Scientist: The target is a DUF1858 domain-containing protein from the Terrabacteria group: MALSVDSKIKVLSKNAEASAIISEYSAGFSTDPQMKMVAGLTLRKLASFPQAAELAEHLDEIDERLKAIEE

The starting design is an 82-residue minibinder: SKEEEEAFEELEFMANAVEAKEEEASEEDRKKVKAFKALSKAARKIKKLVEKSKNEERRKKYVKTIRELMREMIEIAEELSN

Predicted structure:
């Protein structure tokens, strides 16, 4: 199943490869309890938050890497 | 203080998350989103008390209350089906 920045954070956080990629740009992605508040949102939506500027800056790069995951 | 600043930053992240959930909420999830809004509003009111208070012990108690409210929001979030 193809992953992308339009995948839900819940789905991305359960995938080890996706979590590792996203954590490079947002260190607390897989560990911060606050992330449970956004689990039902897409990564693209999370990137719209003022606190997620680094994700937003690299969103296209992240999307390319997520889509390259084979599963 | 640093502890106050960290708590306030976390509160703003959670408030943004509540707004996003409200935009996408199904009818079934609306009660939980309403609970999120109530907790967020309560925490923001207490934040104003921290900003007004010069009593350091009272400010510490208020910050602790804010963190308790945020913890409740996280527990509710685990029950959402989005």
């Amino acid at each position: 199943m193809a992953l992308s920045v339009d995948s839900k954070i819940k789905v991305l956080s359960k995938n080890a490869e996706a979590s590792a990629i996203i954590s490079e740009y947002s260190a607390g992605f897989s560990t911060d309890p606050q992330m449970k508040m956004v689990a039902g949102l897409t990564l693209r939506k999370l990137a719209s938050f003022p606190q997620a500027a680094e994700l937003a800056e690299h969103l296209d790069e992240i999307d390319e890497r997520l889509k390259a995951i084979e599963e | 203080s640093k502890e106050e600043e960290e708590a306030f930053e976390e509160l703003e992240f959670m408030a943004n998350a509540v707004e996003a959930k409200e935009e996408e909420a199904s009818e079934e999830d609306r009660k939980k989103v309403k609970a999120f809004k109530a907790l967020s509003k309560a925490a923001r009111k207490i934040k104003k008390l921290v900003e007004k208070s010069k009593n350091e012990e009272r400010r510490k108690k208020y910050v602790k209350t804010i963190r308790e409210l945020m913890r409740e929001m996280i527990e509710i979030a685990e029950e959402l089906s989005n």

How does it sit?

Colleague: All structures and outcomes here are computed, with no assay behind them. Binder helix 1 lies across target M37, V38, L41, L46 and F49, while helix 3 meets target P33, Q34, K36 and M37. This design is our reference until a candidate beats it.

Scientist: What does A17F+E23K+M73R do to the binder?

Colleague: A17 and M73 touch target M37, A17 also meets F49, and E23 forms a salt bridge with target K45. Predicted affinity is lower, with no reliable pose. Lysine may repel K45, and the larger side chains may crowd M37.

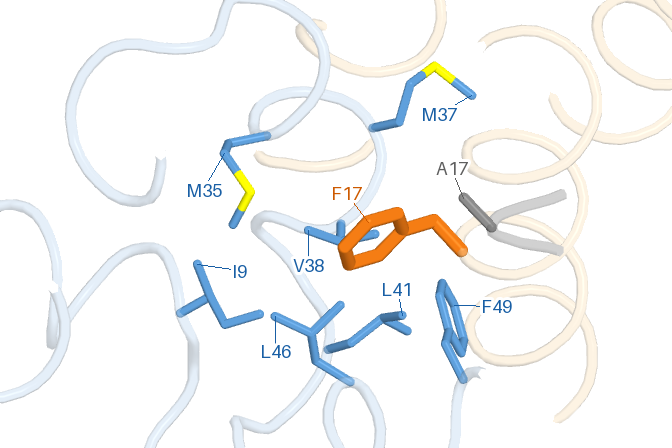
A17F overlaid on the reference pose near target M37, V38 and F49, with the old side chain gray, the new orange and target residues blue. Throughout, dashed lines are the polar contacts of just the one model drawn; the text goes by what most predictions agree on, which may be fewer bonds.

Scientist: And N16S+A17V?

Colleague: Both original residues touch target F49; N16 also hydrogen-bonds to target Q51, and A17 meets M37. The candidate underperforms in silico. Its placement is uncertain, so contacts offer no explanation.

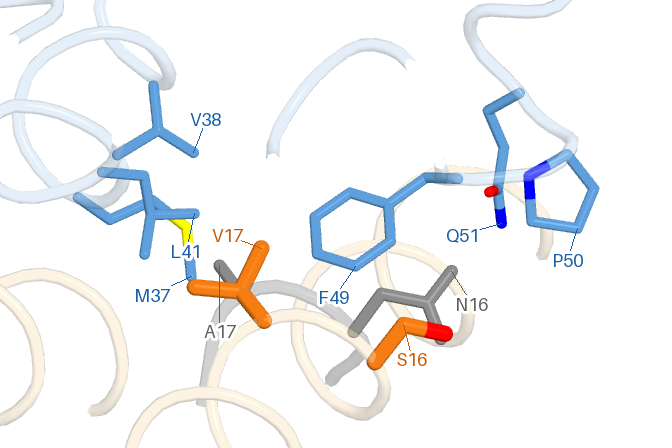
N16S+A17V beside target M37, F49 and Q51.

Scientist: What about E10Q+I74W+N82Y?

Colleague: I74 rests against target P33, Q34 and K36, E10 grazes Q34, and N82 has no lasting contact. The modelled interaction gets weaker, without a clear pose. Tryptophan may be too bulky here.

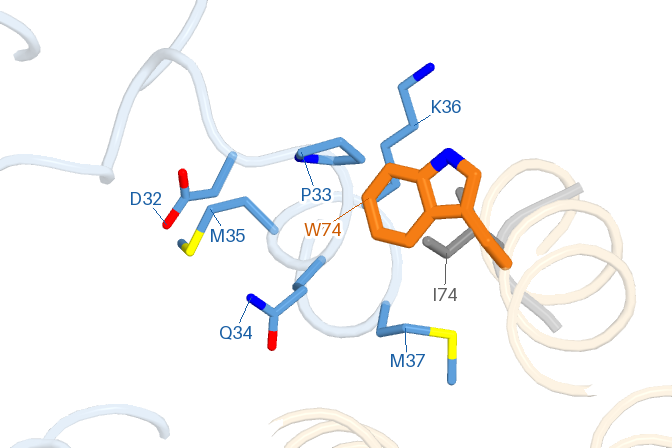
I74W overlaid on the reference pose near target P33, Q34 and K36.

Scientist: How does F13E+N16L+E23P fare?

Colleague: F13 nestles among target Q34, V38, L46 and F49, while N16 and E23 pair with target Q51 and K45. The combination is predicted to be deleterious, and no dependable pose emerges. Charge in a hydrophobic patch, lost polar partners and proline within a helix could each contribute.

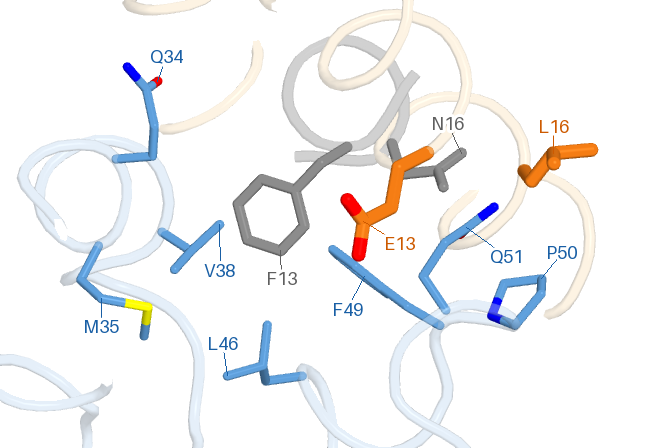
F13E+N16L beside target V38, L46, F49 and Q51.

Scientist: And A17K+V18Y+E24Y?

Colleague: A17 contacts target M37 and F49, V18 brushes M37, and E24 skims target G40 and L41. This is computed to be unfavorable, with the pose unresolved. Lysine probably suits those nonpolar neighbors poorly.

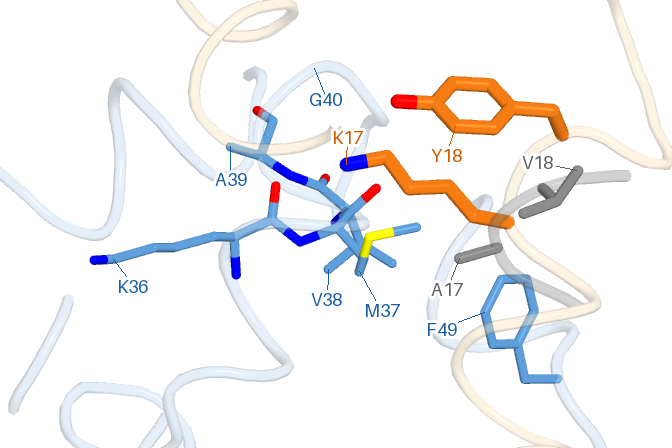
A17K+V18Y overlaid on the reference pose near target M37 and F49.

Scientist: What happens with N16S+T65R+N82A?

Colleague: Only N16 steadily touches the target, at F49 and Q51. Predicted affinity is lower. No trustworthy pose is available to show why.

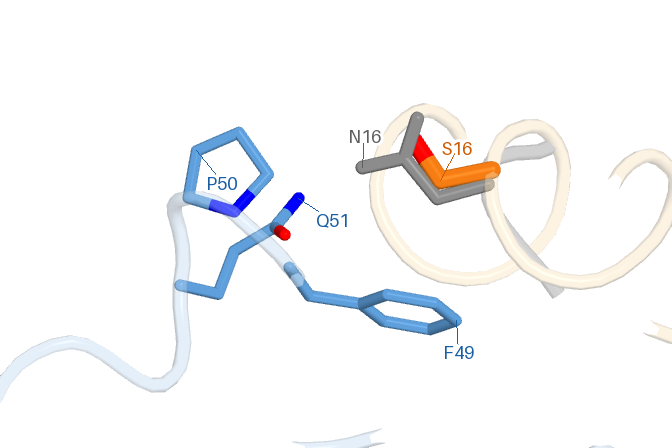
N16S overlaid on the reference pose near target F49, P50 and Q51.

Scientist: And with N16S+E72K+S81N?

Colleague: Again only N16 has steady contacts, with target F49 and Q51. The modelled interaction gets stronger, making this the reference. S16 keeps both contacts, K72 makes none, and N81 hydrogen-bonds to the backbone of target K36. That added bond may help, particularly as N16S also appears in losing candidates.

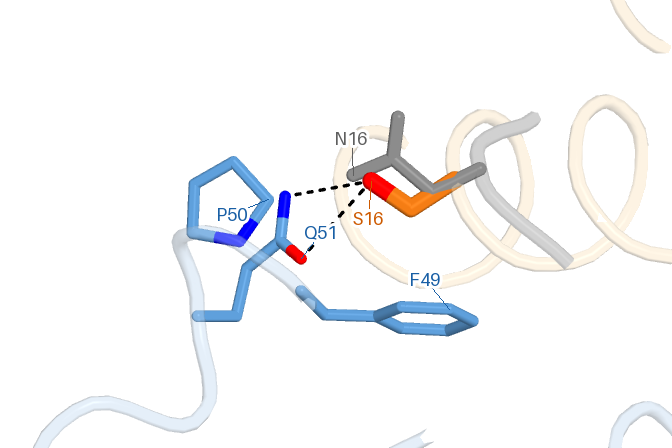
N16S beside target F49, P50 and Q51.

Scientist: What about E12K+M14Q+E78M?

Colleague: E12's backbone hydrogen-bonds to target Q51, M14 touches target Q34 and M37, and E78 forms a salt bridge with target K36. Predicted affinity is much lower, and placement is uncertain. Losing that charge pair is one plausible cause.

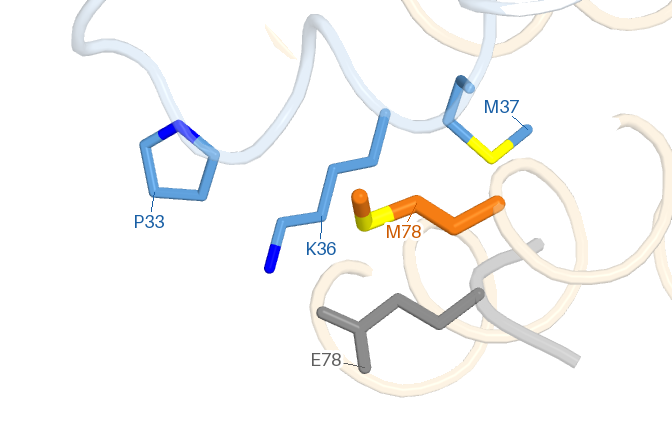
E78M overlaid on the reference pose near target P33, K36 and M37.

Scientist: And E12K+M14Q+A17V?

Colleague: E12 and M14 start with those same contacts, and A17 touches target M37 and F49. The candidate underperforms in silico. K12 and V17 keep their partners, but Q14 retains only M37. Binder K21, F36 and M73 stop packing against M37, which may outweigh gains at binder E10, I74 and N81.

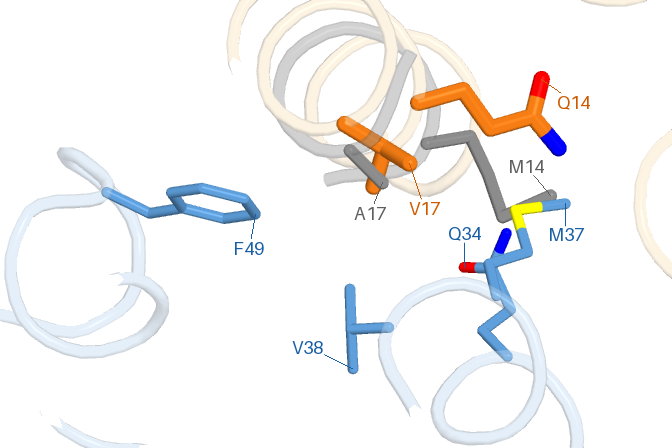
M14Q+A17V beside target Q34, M37, V38 and F49.

Scientist: How does M14Q+E27P+M70Q fare?

Colleague: M14 lies against target Q34 and M37; the other two lack steady contacts. Predicted affinity is higher, and this becomes the reference. Q14 hydrogen-bonds to Q34 while still touching M37, Q70 grazes M37, and P27 stays off the interface. Nearby packing shifts, with binder A20 gaining target K45 and binder A17 losing M37. Glutamine's amide may suit this polar edge, though the previous candidate lacks that bond and no change is isolated.

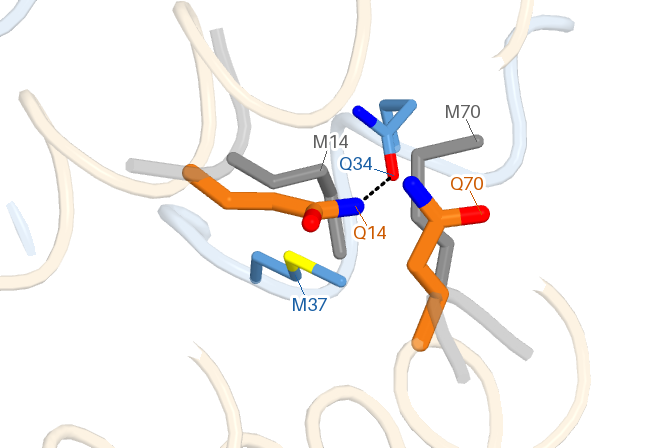
M14Q+M70Q beside target Q34 and M37.

Scientist: What does E12Y+F13H+E23D do?

Colleague: E12's backbone bonds to target Q51, F13 fills the hydrophobic patch, and E23 pairs with target K45. The modelled interaction gets much weaker, with no settled pose. Histidine is more polar than phenylalanine, and aspartate may fall short of K45.

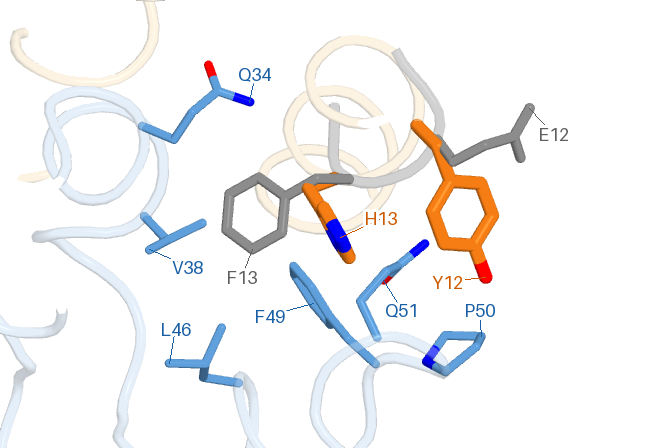
E12Y+F13H overlaid on the reference pose near target V38, F49 and Q51.

Scientist: And F13D+N81W?

Colleague: F13 occupies that patch, while N81 now touches target A39 and hydrogen-bonds with target K10 and G40. The pair is computed to be unfavorable. The binder sits differently: W81 takes over the patch, including V38, L46 and F49, and D13 moves to target K36 and A39. This suggests the patch prefers an aromatic ring to a charge.

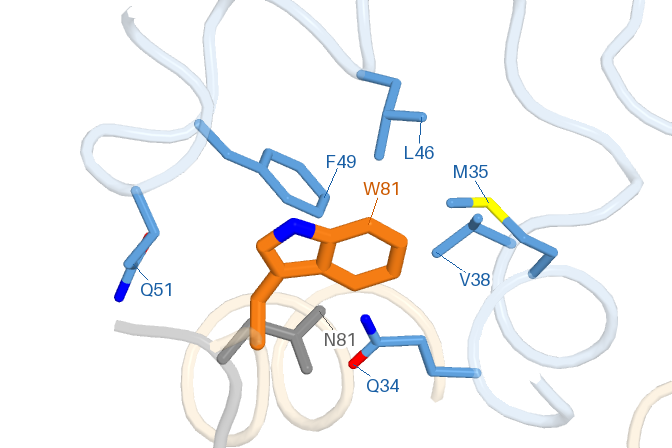
N81W near target V38, L46 and F49, with the old binder overlaid on the new pose.

Scientist: What about E10I+F13M+I74V?

Colleague: E10 touches target Q34, F13 the patch, and I74 target K36 and M37. Predicted affinity is far lower, without a reliable pose. Flexible methionine may replace a flat ring poorly, and valine offers less reach than isoleucine.

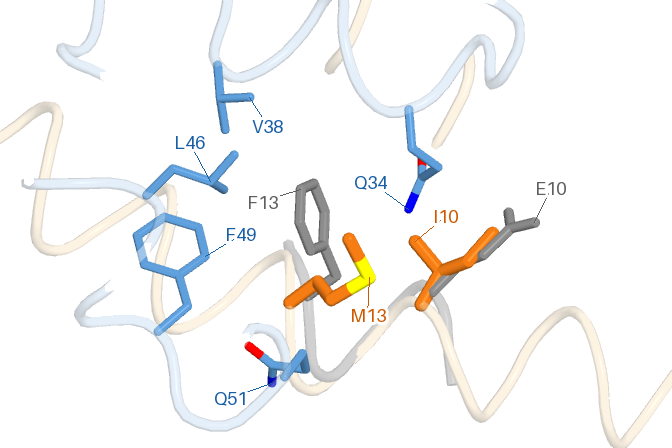
E10I+F13M overlaid on the reference pose near target Q34, L46 and F49.

Scientist: And A20E+I74A+N81Y?

Colleague: A20 sits against target L41, K45 and F49, I74 against K36 and M37, and N81 by K10, A39 and G40. This is predicted to be strongly deleterious, and the placement is unclear. Glutamate may crowd a snug site while alanine removes helix 3 packing.

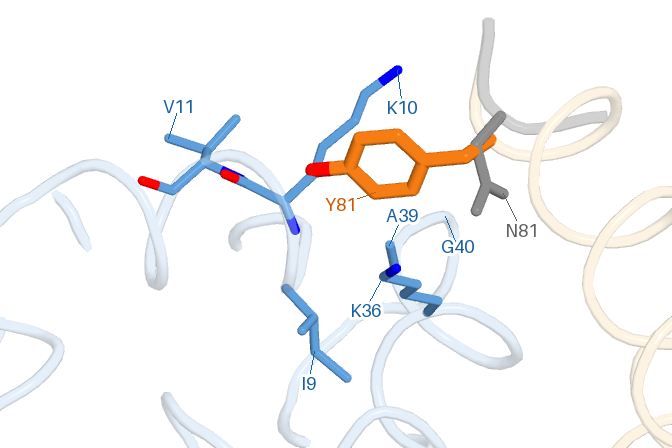
N81Y overlaid on the reference pose near target K10, A39 and G40.

Scientist: What happens with A77L+N81M?

Colleague: A77 touches target M37, and N81 has its hydrogen bonds with target K10 and G40. The candidate greatly underperforms in silico and has no convincing pose. Leucine may not fit, and methionine lacks asparagine's hydrogen-bonding amide.

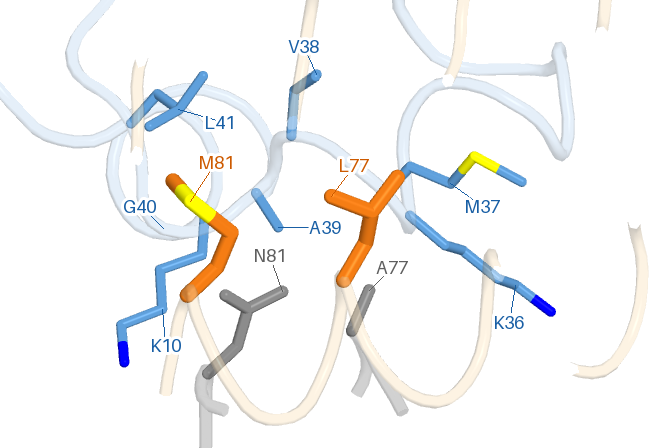
A77L+N81M overlaid on the reference pose near target K10, M37 and G40.

Scientist: How about A17F+E24F?

Colleague: A17 now touches only target F49, and E24 skims target G40, L41 and K45. Predicted affinity is much lower. F17 reaches target M37, V38, L41 and F49, and F24 meets K45, but binder A20, K21 and I74 lose contacts with L41, M37 and K36, respectively. The added bulk may wedge the surfaces apart.

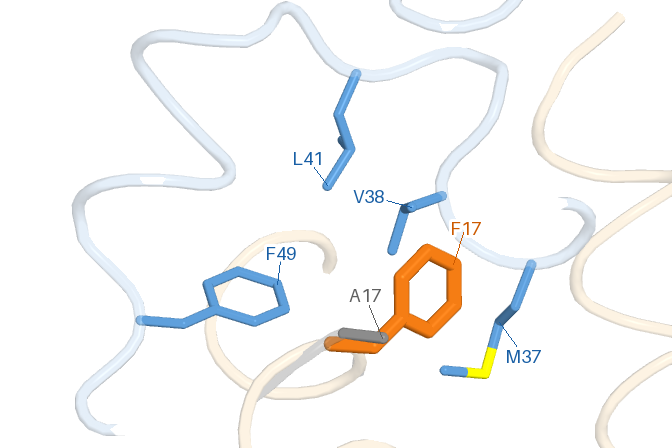
A17F beside target M37, V38, L41 and F49.

Scientist: And A7V+A17V?

Colleague: A7 has no steady contact, and A17 touches target F49. The modelled interaction gets much stronger, so this becomes the reference. V17 reaches target M37, V38 and F49, while V7 stays off the interface. Valine at 17 probably fills a small gap, although it isn't tested alone. A17V also appears in two losing candidates, so any benefit seems to depend on the surrounding sequence.

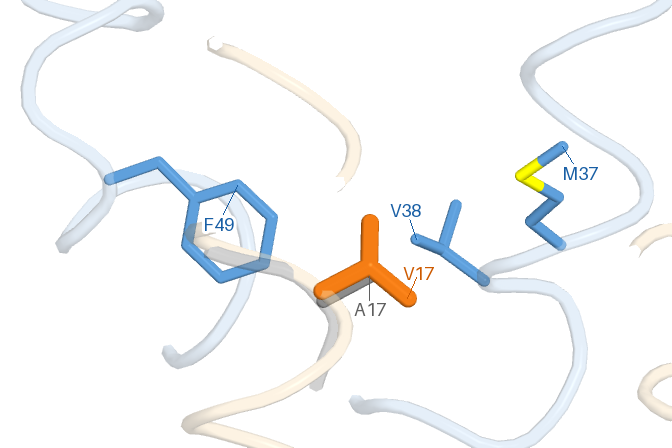
A17V beside target M37, V38 and F49.

Scientist: What about F13H+K21W+Q70L?

Colleague: F13 fills the patch, K21 hydrogen-bonds to target M37's backbone, and Q70 grazes target Q34 and M37. This is computed to be highly unfavorable. H13 leaves the patch for target Q51, and binder E12 and Q14 lose their contacts. W21 keeps the backbone bond and adds target G40 and L41, and L70 meets M37, but these gains apparently cannot offset the losses.

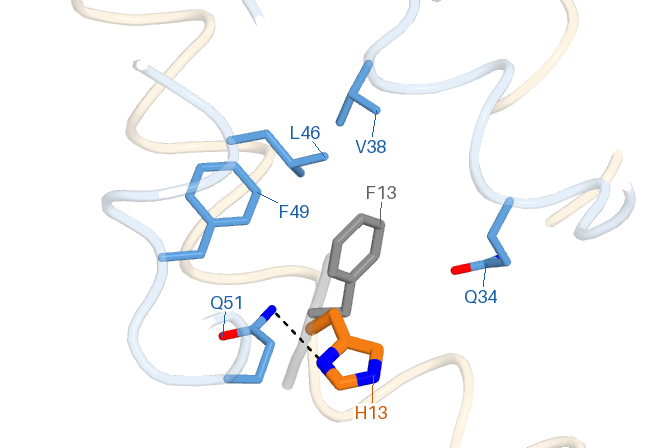
F13H beside target V38, L46, F49 and Q51.

Scientist: Which design is best overall?

Colleague: The one carrying A7V+M14Q+N16S+A17V+E27P+M70Q+E72K+S81N, with a confidently modelled interface and far higher predicted affinity than the start: SKEEEEVFEELEFQASVVEAKEEEASPEDRKKVKAFKALSKAARKIKKLVEKSKNEERRKKYVKTIRELQRKMIEIAEELNN

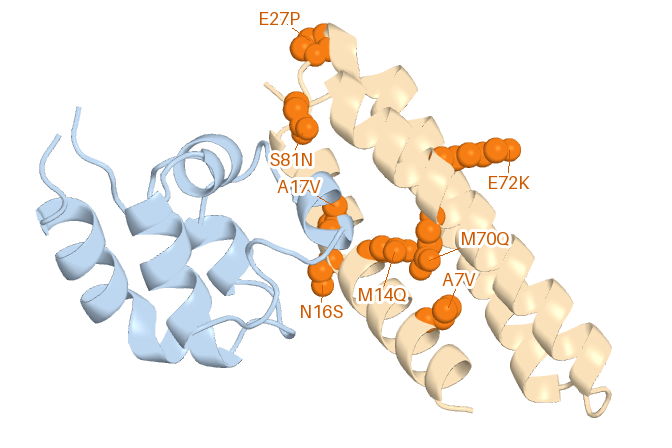
The final complex, with the target pale blue, the binder pale orange and side chains that differ from the start as orange spheres.

Scientist: So what does this target want from a binder?

Colleague: The predictions favor a closely fitted hydrophobic center: phenylalanine at binder position 13 against target V38, L46 and F49, valine at 17 in this background, and small alanines at 20 and 77. Binder F36 and I74 help enclose target M37. Around that center they favor polar partners, with binder Q14 bonding to target Q34, S16 and the E12 backbone to Q51, K21 to the M37 backbone, and E23 pairing with K45.

Because the changes come in groups, individual lessons remain inferences. Still, the predictions argue against replacing F13, putting bulk or charge at 17 or 20, enlarging 77, resizing I74, or giving up the acidic partners of the target's lysines. Extra contacts seem to help only when the central packing stays in place.